Side-chain changes in a nanobody designed against a DUF2384 domain-containing protein

The target was a DUF2384 domain-containing protein from Massilia forsythiae.

Target sequence: MKAFAADLGIPQDRFFRMFGIAQATVTRKALKQQAMSVDESAKIVGMAKLVGQVETMLEQSGDPELMRDFDAPKWLARWIEEPSPALGDKRPAEYMDTIEGQEMVSRLLSMMQTGAYA

Starting nanobody, numbered sequentially along the chain: QVQLVESGGGLVQAGGSLRLSCAASGYLMFVDEIGWYRQAPGKERELVAGIELRTGSTYYADSVKGRFTISRDNAKNTVYLQMNSLKPEDTAVYYCAAKIEGSDDFSYWGQGTQVTVSS

Backbone model:
């Protein structure tokens, strides 16, 4: 989880707030070597799936410049925090605390692939 | 692939107007900026105008401020350059260019459209 946050270029406390997890909770569980809850793990998996989705889009482009130079985790971290007109100016990050919200965000990404700009 | 196709160039008398179009297609979700460049024979390519797609912020070279206007139509994935009060020194091949988020440089270029301004 901490390594994944670093891959996105997000401070750890911001990353955990995105998933509704307090920084103190993460630190305490790490000190006690405790596993994350089912809900916490599901949110992290959802974020990882979105990064994988962006990476798949890049691969499908067939564009060497996109695949060589593009930082998919960093792009997603920026995109997920920006208000989206398609979401009534809410941020996609606001939907990441439920599986249904994660699926909606994934669908929004898929729709953007067909010609929408970031 | 990101593809850019310019159109709207031609021959025009000084004082006239032209509107250039840049139709974009492909994986546009990763593009964060569109710019217009021009290159006259024997000269270096120079930036004319640009637009940051996330903010709508525009910028212009001093030589065209007040005469040229960049705009966009998101429904058509097209960026326009309205060129008014044209001068012979505006004669050049005009290129549309796209920048990928996180890059320092414009990586995608159209083939160019000729603009010729006669006296």
């Amino acid at each position: 989880m901490k390594a994944f946050a670093a891959d996105l270029g997000i401070p750890q406390d911001r990353f955990f707030r995105m998933f509704g997890i307090a920084q103190a909770t993460v630190t305490r569980k790490a000190l006690k070597q405790q596993a994350m809850s089912v809900d916490e793990s599901a949110k992290i998996v959802g974020m990882a799936k979105l990064v994988g989705q962006v990476e798949t889009m890049l691969e499908q482009s067939g564009d060497p410049e996109l695949m060589r130079d593009f930082d998919a985790p960093k792009w997603l971290a920026r995109w997920i925090e920006e208000p989206s007109p398609a979401l009534g100016d809410k941020r996609p990050a606001e939907y990441m605390d439920t599986i249904e919200g994660q699926e909606m965000v994934s669908r929004l990404l898929s729709m953007m692939q067909t010609g929408a700009y970031a | 692939q990101v593809q850019l196709v310019e159109s709207g160039g031609g021959l025009v008398q000084a004082g006239g107007s032209l509107r250039l179009s840049c139709a974009a297609s492909g994986y546009l979700m990763f593009v964060d900026e569109i710019g217009w460049y021009r290159q006259a024979p024997g000269k270096e390519r120079e930036l004319v105008a640009g637009i940051e797609l996330r903010t709508g912020s525009t910028y212009y070279a001093d030589s065209v401020k007040g005469r040229f206007t960049i705009s966009r139509d998101n429904a058509k994935n097209t960026v326009y350059l309205q060129m008014n009060s044209l001068k012979p020194e505006d004669t050049a091949v005009y290129y549309c260019a796209a920048k990928i988020e996180g890059s320092d440089d414009f990586s995608y270029w159209g083939q160019g459209t000729q603009v010729t301004v006669s006296s």

All structures and changes in binding were computed by a model that rates predicted interfaces, and none was measured.

Mutant 1. Met29Phe altered a CDR1 residue that rested against target Met57, Trp75 and Met112. The mutant was inferior by the score to the starting design, which remained the reference. It could not be placed on the target with confidence, so its contacts were unknown. A rigid ring may fit poorly where flexible methionine can bend between hydrophobic neighbours.

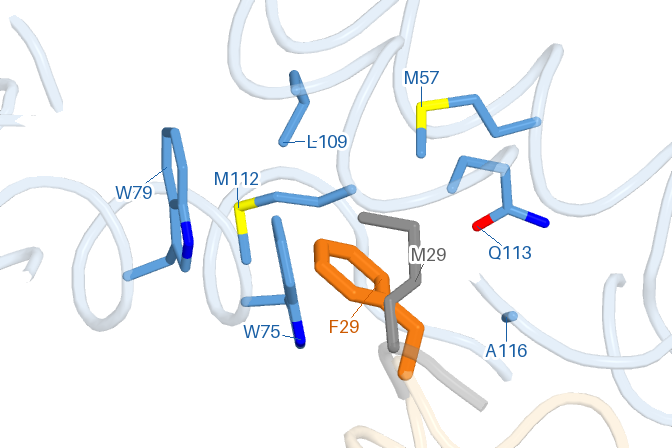
Met29Phe near target Met57, Trp75 and Met112, with the old side chain in gray, the new one in orange and target residues in blue. The close-ups each come from a single predicted structure, whose polar contacts are dashed; the description keeps to bonds found in a majority of the models.

Mutant 2. Tyr27His in CDR1 was combined with Ser107Tyr in CDR3. Tyr27 had lain against target Gln60, Ser61 and Gln113, hydrogen bonding to the backbone of the first two and to Gln113, while Ser107 only grazed target Glu65. The pair was predicted to be deleterious and was dropped. No reliable binding mode emerged. Histidine may have been too short to replace the tyrosine, or the new tyrosine too bulky, but the effects could not be separated.

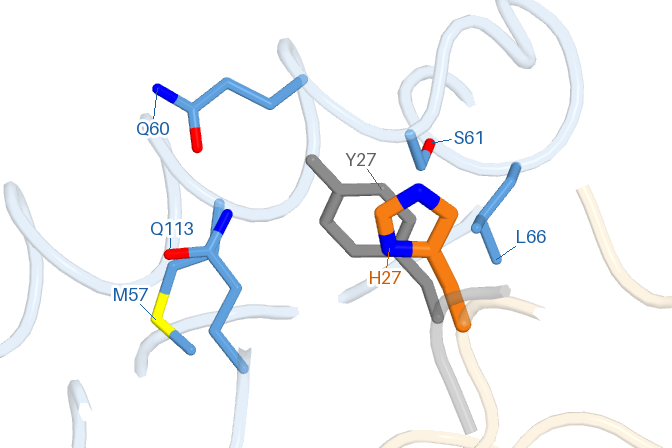
Tyr27His beside target Gln60, Ser61 and Gln113.

Mutant 3. Glu101Phe replaced a CDR3 residue that lay against target Trp75 and Arg78, with a hydrogen bond to the former and a salt bridge to the latter. This mutant was expected to be a much stronger binder and became the reference. Phe101 packed against target Phe70, Lys74, Trp75 and Arg78. Binder Met29 gained a backbone hydrogen bond to target Trp75, although binder Leu53 and Asn77 lost contacts near the target's C terminus. Covering the aromatic rings and the aliphatic stems of the basic residues was probably worth more than the polar bonds given up.

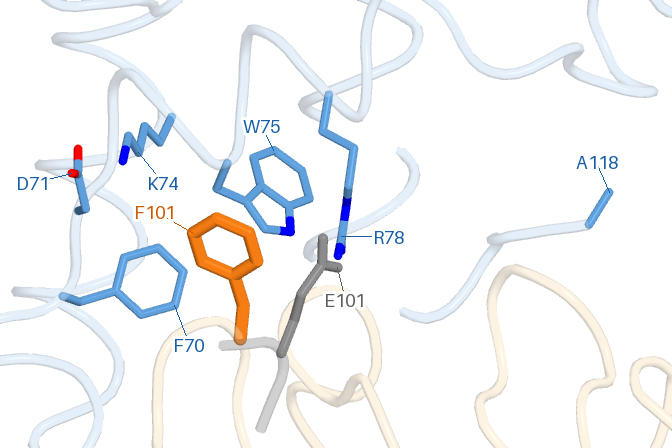
Glu101Phe among target Phe70, Lys74, Trp75 and Arg78.

Mutant 4. Arg54Met in CDR2 was made together with Ser107Asp in CDR3. Arg54 had formed a salt bridge with target Glu82 while lying against the like-charged target Arg78, and Ser107 now hydrogen bonded to target Glu65. The mutant was inferior by the score, and neither change was kept. Met54 packed against target Trp75, Arg78, Trp79 and Glu82, and Asp107 against target Leu66. Both positions had lost a polar bond to a glutamate, and either loss could have been responsible.

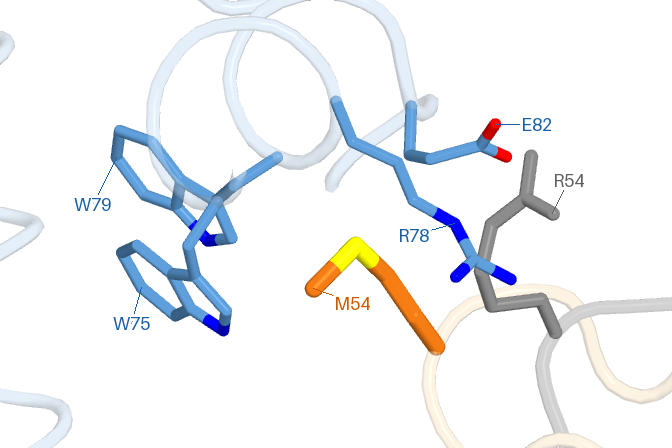
Arg54Met near target Trp75, Arg78, Trp79 and Glu82.

Mutant 5. Asp32Arg reversed the charge of a CDR1 residue that formed a salt bridge with target Arg78. The change was predicted to be strongly deleterious and was discarded. The model found no dependable arrangement of the complex. Turning an attractive ion pair into two neighbouring positive charges was a likely cause.

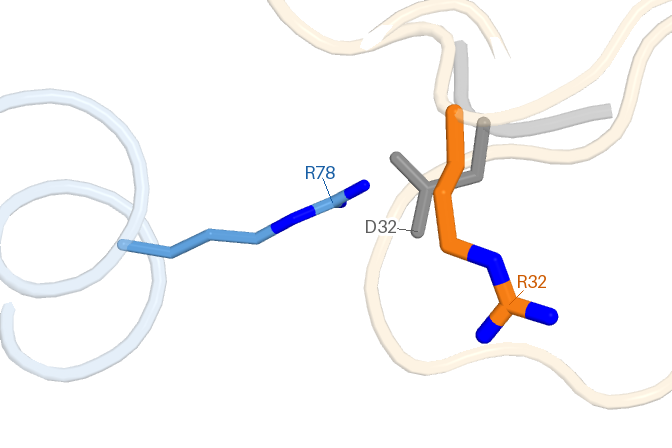
Asp32Arg beside target Arg78.

Mutant 6. Arg54Gly removed the CDR2 side chain that lay against target Arg78 and paired with target Glu82. A weaker binder was expected, and the reference stood. Gly54 made only marginal contact with target Glu82. Any relief from repulsion by target Arg78 apparently did not make up for the lost packing and polar contact.

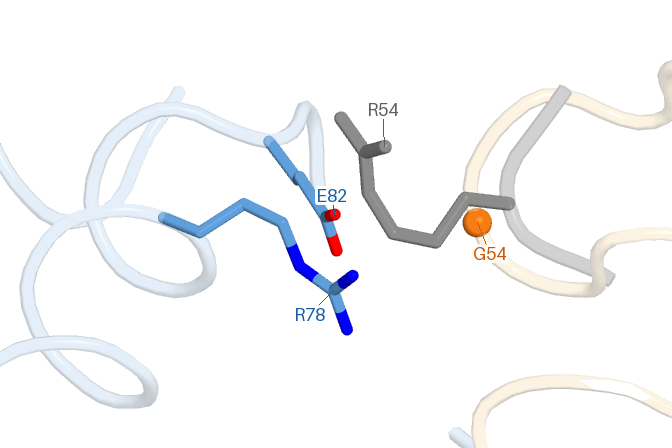
Arg54Gly near target Arg78 and Glu82.

Mutant 7. Ser103Arg lengthened a CDR3 residue that had no persistent contact with the target. The mutant was superior by the score and became the reference, carrying Phe101 and Arg103. The arginine formed a salt bridge with target Glu65, hydrogen bonded to the backbone of target Glu65, Leu66 and Arg68, and lay against Arg68. Its reach and its ability to donate hydrogen bonds to backbone carbonyls probably outweighed the nearby positive charge of target Arg68.

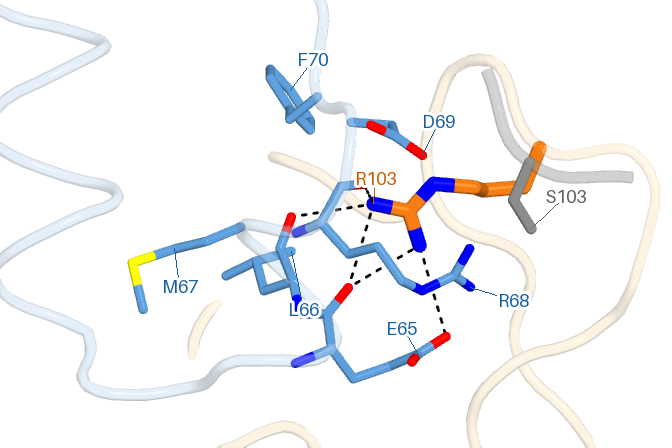
Ser103Arg beside target Glu65, Leu66 and Arg68.

Mutant 8. Phe101Asp put a short acid in place of the CDR3 ring lying against target Phe70, Lys74, Trp75 and Arg78. It was predicted to be strongly deleterious and was not retained. Asp101 touched target Trp75 and formed a salt bridge with target Arg78, but binder Asp32 lost its own bridge to that arginine. Binder Met29 and Arg103 also lost hydrogen bonds, to target Trp75 and Leu66 respectively. The change seemed to sacrifice hydrophobic packing merely to exchange one ion pair for another.

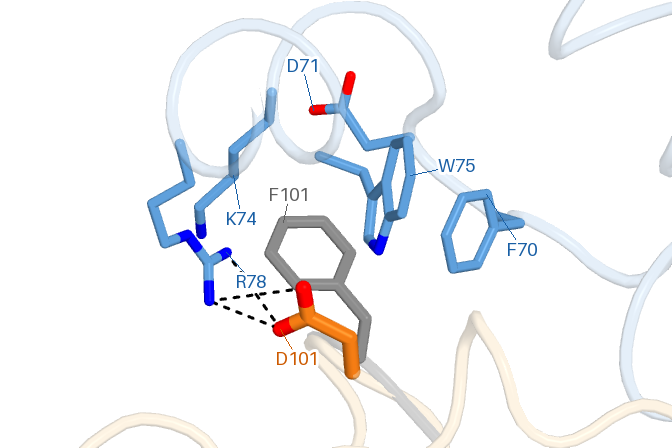
Phe101Asp among target Phe70, Lys74, Trp75 and Arg78.

Mutant 9. Phe30Leu changed a CDR1 residue nestled among target Val54, Leu58, Leu66, Phe70 and Trp75. The mutant was far inferior by the score, so Phe30 stayed. Leu30 kept the other contacts but did not reach target Val54, and binder Ile100 lost touch with target Phe70. Leucine probably left part of this hydrophobic pocket unfilled.

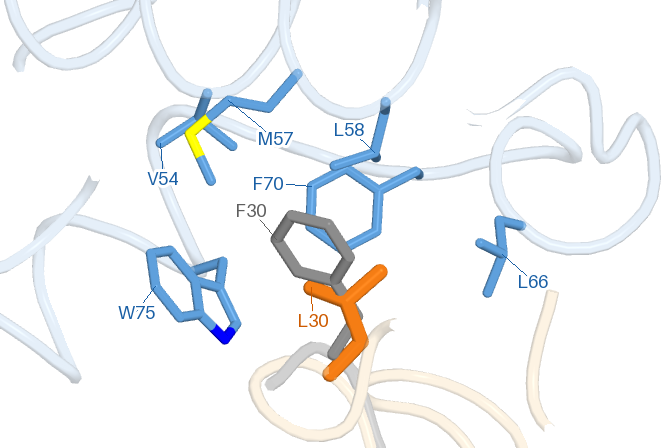
Phe30Leu among target Val54, Leu58, Leu66, Phe70 and Trp75.

Mutant 10. Leu28Thr in CDR1 accompanied Arg54His in CDR2. Leu28 had no lasting target contact in the reference, whereas Arg54 lay against target Arg78 and Glu82. Together the changes were predicted to be beneficial, and both entered the reference. Thr28 likewise made no lasting contact, while His54 packed against and hydrogen bonded to target Arg78 and Glu82. A largely neutral imidazole could plausibly engage both charges without repelling the arginine, but neither change was tested alone, so the gain could not be assigned.

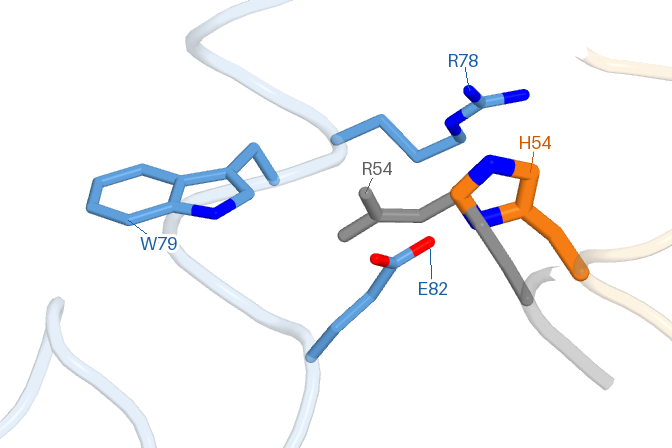
Arg54His near target Arg78 and Glu82.

Mutant 11. Arg103Asp reversed the charge of the CDR3 residue that paired with target Glu65 and bonded to the backbone of target Glu65, Leu66 and Arg68. The mutant was expected to be a weaker binder and was set aside. Asp103 made none of these bonds and brought a negative charge close to target Glu65. Binder Tyr108 also lost its hydrogen bond to the backbone of target Leu66. Both the shorter reach and the repulsion probably contributed.

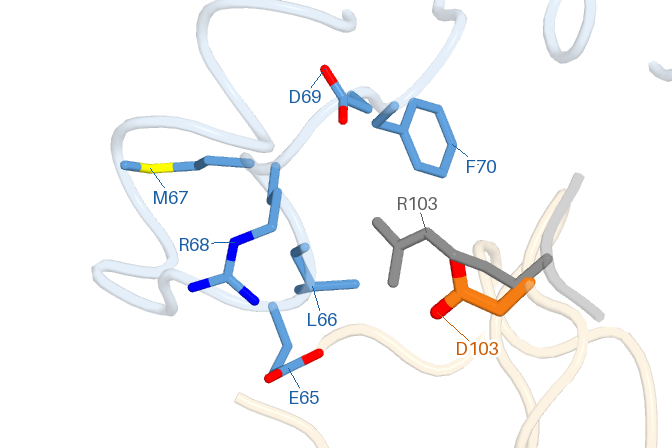
Arg103Asp beside target Glu65, Leu66 and Arg68.

Mutant 12. Phe101Leu substituted an aliphatic side chain for the CDR3 ring that contacted target Phe70, Lys74, Trp75 and Arg78. By the score it was inferior, and the reference was unchanged. Leu101 touched the same residues, so the contacts did not explain the result. A flat ring may cover this surface more closely than a smaller, branched group.

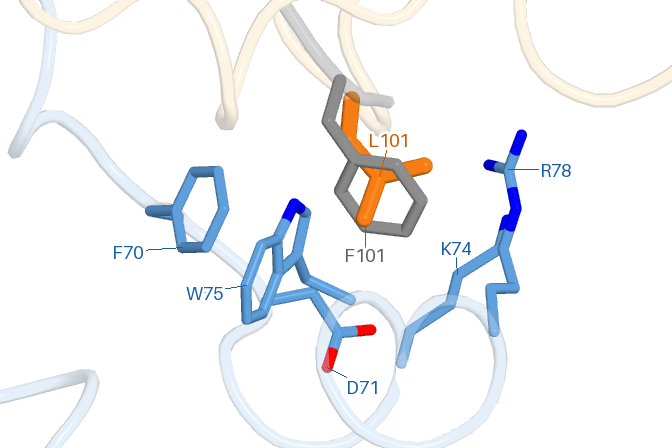
Phe101Leu among target Phe70, Lys74, Trp75 and Arg78.

Mutant 13. Arg103Asn placed a neutral amide at the CDR3 position that engaged target Glu65 and the adjoining backbone. The change was predicted to be deleterious, and Arg103 was kept. Asn103 only brushed target Glu65, and binder Tyr108 again lost its bond to target Leu66. Since neutral serine and asparagine both fell short of arginine, avoiding repulsion was evidently not enough, and length or positive charge seemed necessary.

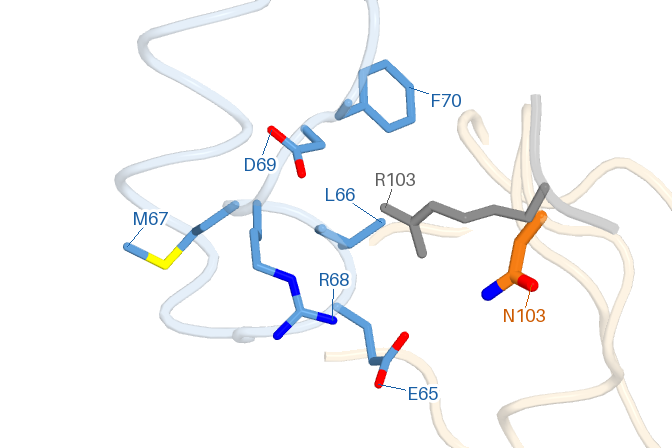
Arg103Asn beside target Glu65, Leu66 and Arg68.

Mutant 14. Phe30Leu was made again, now in the reference containing Thr28 and His54, where the CDR1 ring touched target Val54, Met57, Leu58, Leu66, Phe70 and Trp75. A much weaker binder was expected, and the change was rejected. Leu30 retained only target Leu58, Phe70 and Trp75 as partners. A new hydrogen bond from binder Tyr27 to the backbone of target Met57 apparently could not compensate for the emptier pocket.

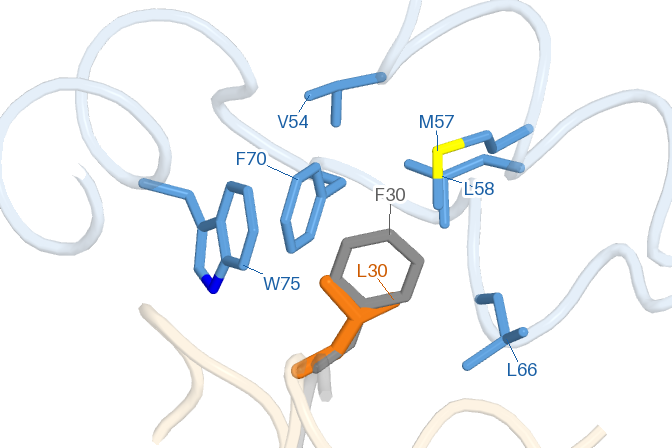
Phe30Leu among target Val54, Met57, Leu58, Leu66, Phe70 and Trp75.

Mutant 15. Phe30Ile introduced a beta-branched side chain into the same pocket, where the ring reached from target Phe70 and Trp75 to Val54. This mutant was far inferior by the score and was not carried forward. Ile30 touched target Leu66, Phe70 and Trp75 but missed Val54, Met57 and Leu58. Binder Gln1 lost a hydrogen bond to target Asp63, and binder Arg103 and Tyr108 lost theirs to target Leu66. As with leucine, hydrophobicity without the ring's size and shape appeared insufficient.

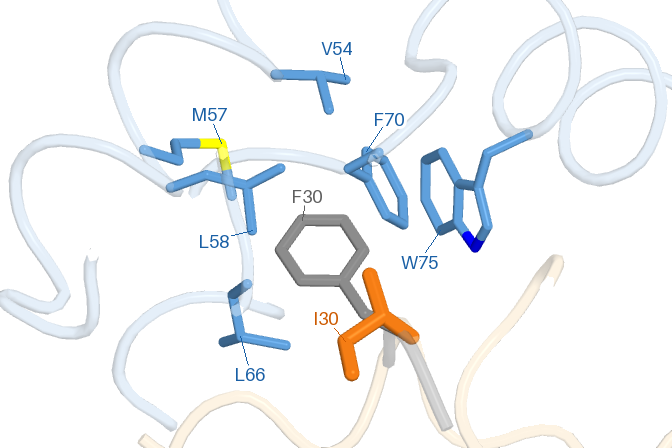
Phe30Ile among target Val54, Met57, Leu58, Leu66, Phe70 and Trp75.

Mutant 16. Ile100Val trimmed a CDR3 residue resting on target Leu66 and Phe70. The change was predicted to be neutral, and the reference kept Ile100. Val100 preserved both contacts, suggesting that the extra carbon of isoleucine contributed little.

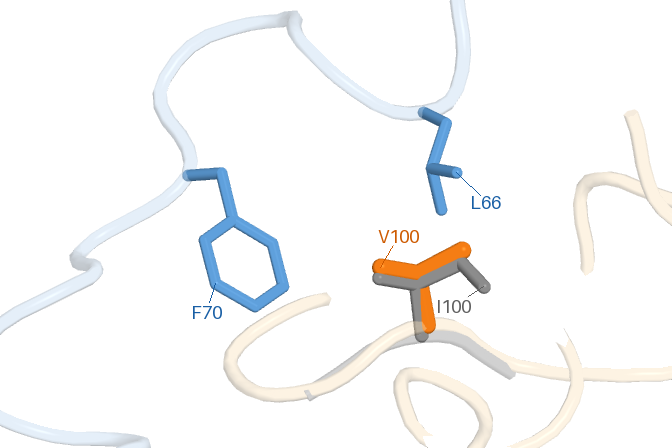
Ile100Val against target Leu66 and Phe70.

Mutant 17. Phe101Asp was repeated in the current reference, where the CDR3 ring still lay against target Phe70, Lys74, Trp75 and Arg78. The mutant was expected to be a weaker binder and was dropped. Asp101 again touched target Trp75 and paired with target Arg78, while binder Asp32 lost that pairing and binder His54 no longer packed against target Glu82. As with the original glutamate, an ion pair seemed a poor substitute for the ring.

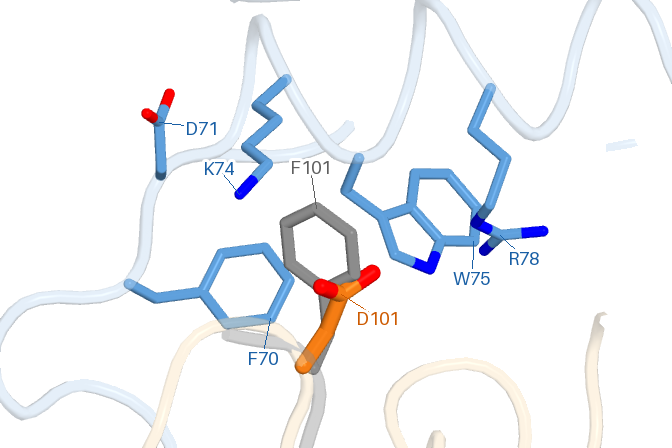
Phe101Asp near target Phe70, Lys74, Trp75 and Arg78.

Mutant 18. Asp32Trp exchanged the CDR1 partner in the salt bridge with target Arg78 for a large aromatic residue. It was inferior by the score, so Asp32 remained. Trp32 packed against target Trp75 and Arg78, but the salt bridge was gone and binder His54 no longer packed against that arginine. Together with Asp32Arg, this suggested that a small acidic residue suited the position better than bulk.

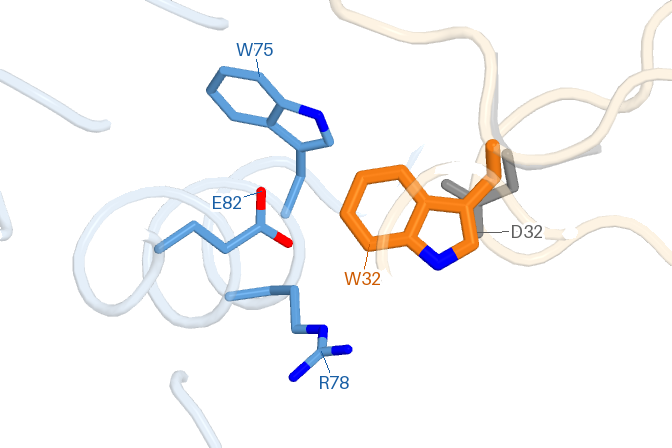
Asp32Trp beside target Trp75 and Arg78.

Mutant 19. Phe101Trp enlarged the CDR3 ring that sat against target Phe70, Lys74, Trp75 and Arg78. The change was predicted to be strongly deleterious and was not adopted. Trp101 kept these contacts and added target Asp71. However, binder Met29 lost its backbone hydrogen bond to target Trp75, binder Phe30 its contact with target Met57, and binder Asp32 its salt bridge with target Arg78. The larger indole probably pushed CDR1 out of position.

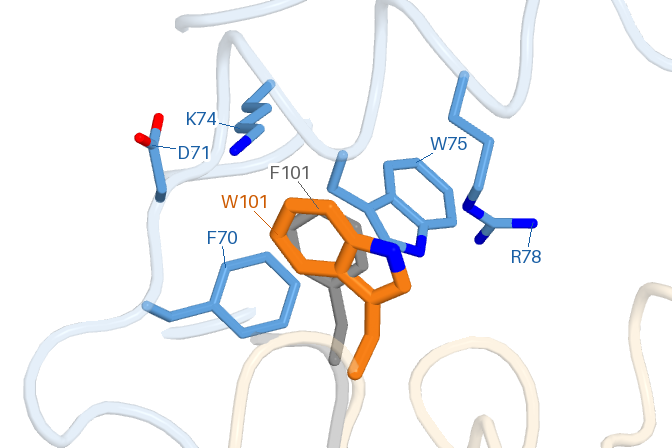
Phe101Trp among target Phe70, Asp71, Lys74, Trp75 and Arg78.

The best design overall was mutant 10, which differed from the start by Leu28Thr, Arg54His, Glu101Phe and Ser103Arg. It was far superior to the starting design by the score, and its interface was predicted with confidence.

Final sequence: QVQLVESGGGLVQAGGSLRLSCAASGYTMFVDEIGWYRQAPGKERELVAGIELHTGSTYYADSVKGRFTISRDNAKNTVYLQMNSLKPEDTAVYYCAAKIFGRDDFSYWGQGTQVTVSS

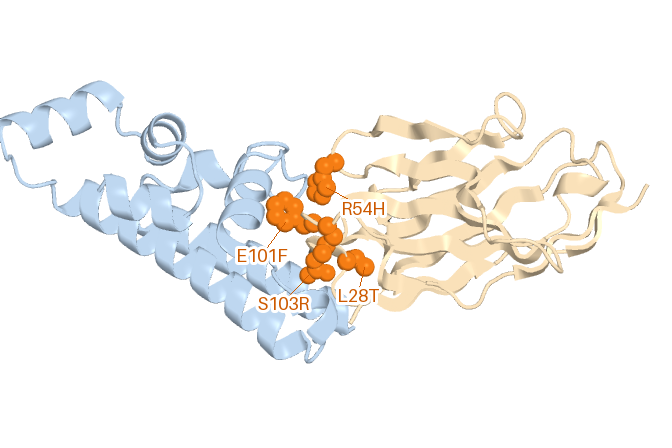
The final complex, with the target in pale blue, the binder in pale orange and the side chains that differ from the start as orange spheres.

The predictions favored a hydrophobic centre built on two binder phenylalanines. Phe30 filled the pocket formed by target Val54, Met57, Leu58, Leu66, Phe70 and Trp75, and Phe101 covered target Phe70, Lys74, Trp75 and Arg78. Beside them, methionine was preferred to phenylalanine at binder position 29, while isoleucine and valine served about equally at position 100.

Around this centre, the predictions favored an acid at binder position 32 to pair with target Arg78, and a long, positive arginine at position 103 to reach target Glu65 and the nearby backbone. Binder position 54 appeared to suit a polar side chain able to engage target Arg78 and Glu82, although histidine was assessed only alongside Thr28. Binder Tyr27 and Ser107 supplied further hydrogen bonds, but their individual importance was not established. The changes to avoid, according to the model, were smaller aliphatic residues at binder positions 30 and 101, an acid or tryptophan at 101, arginine or tryptophan at 32, glycine at 54, and short neutral or acidic residues at 103.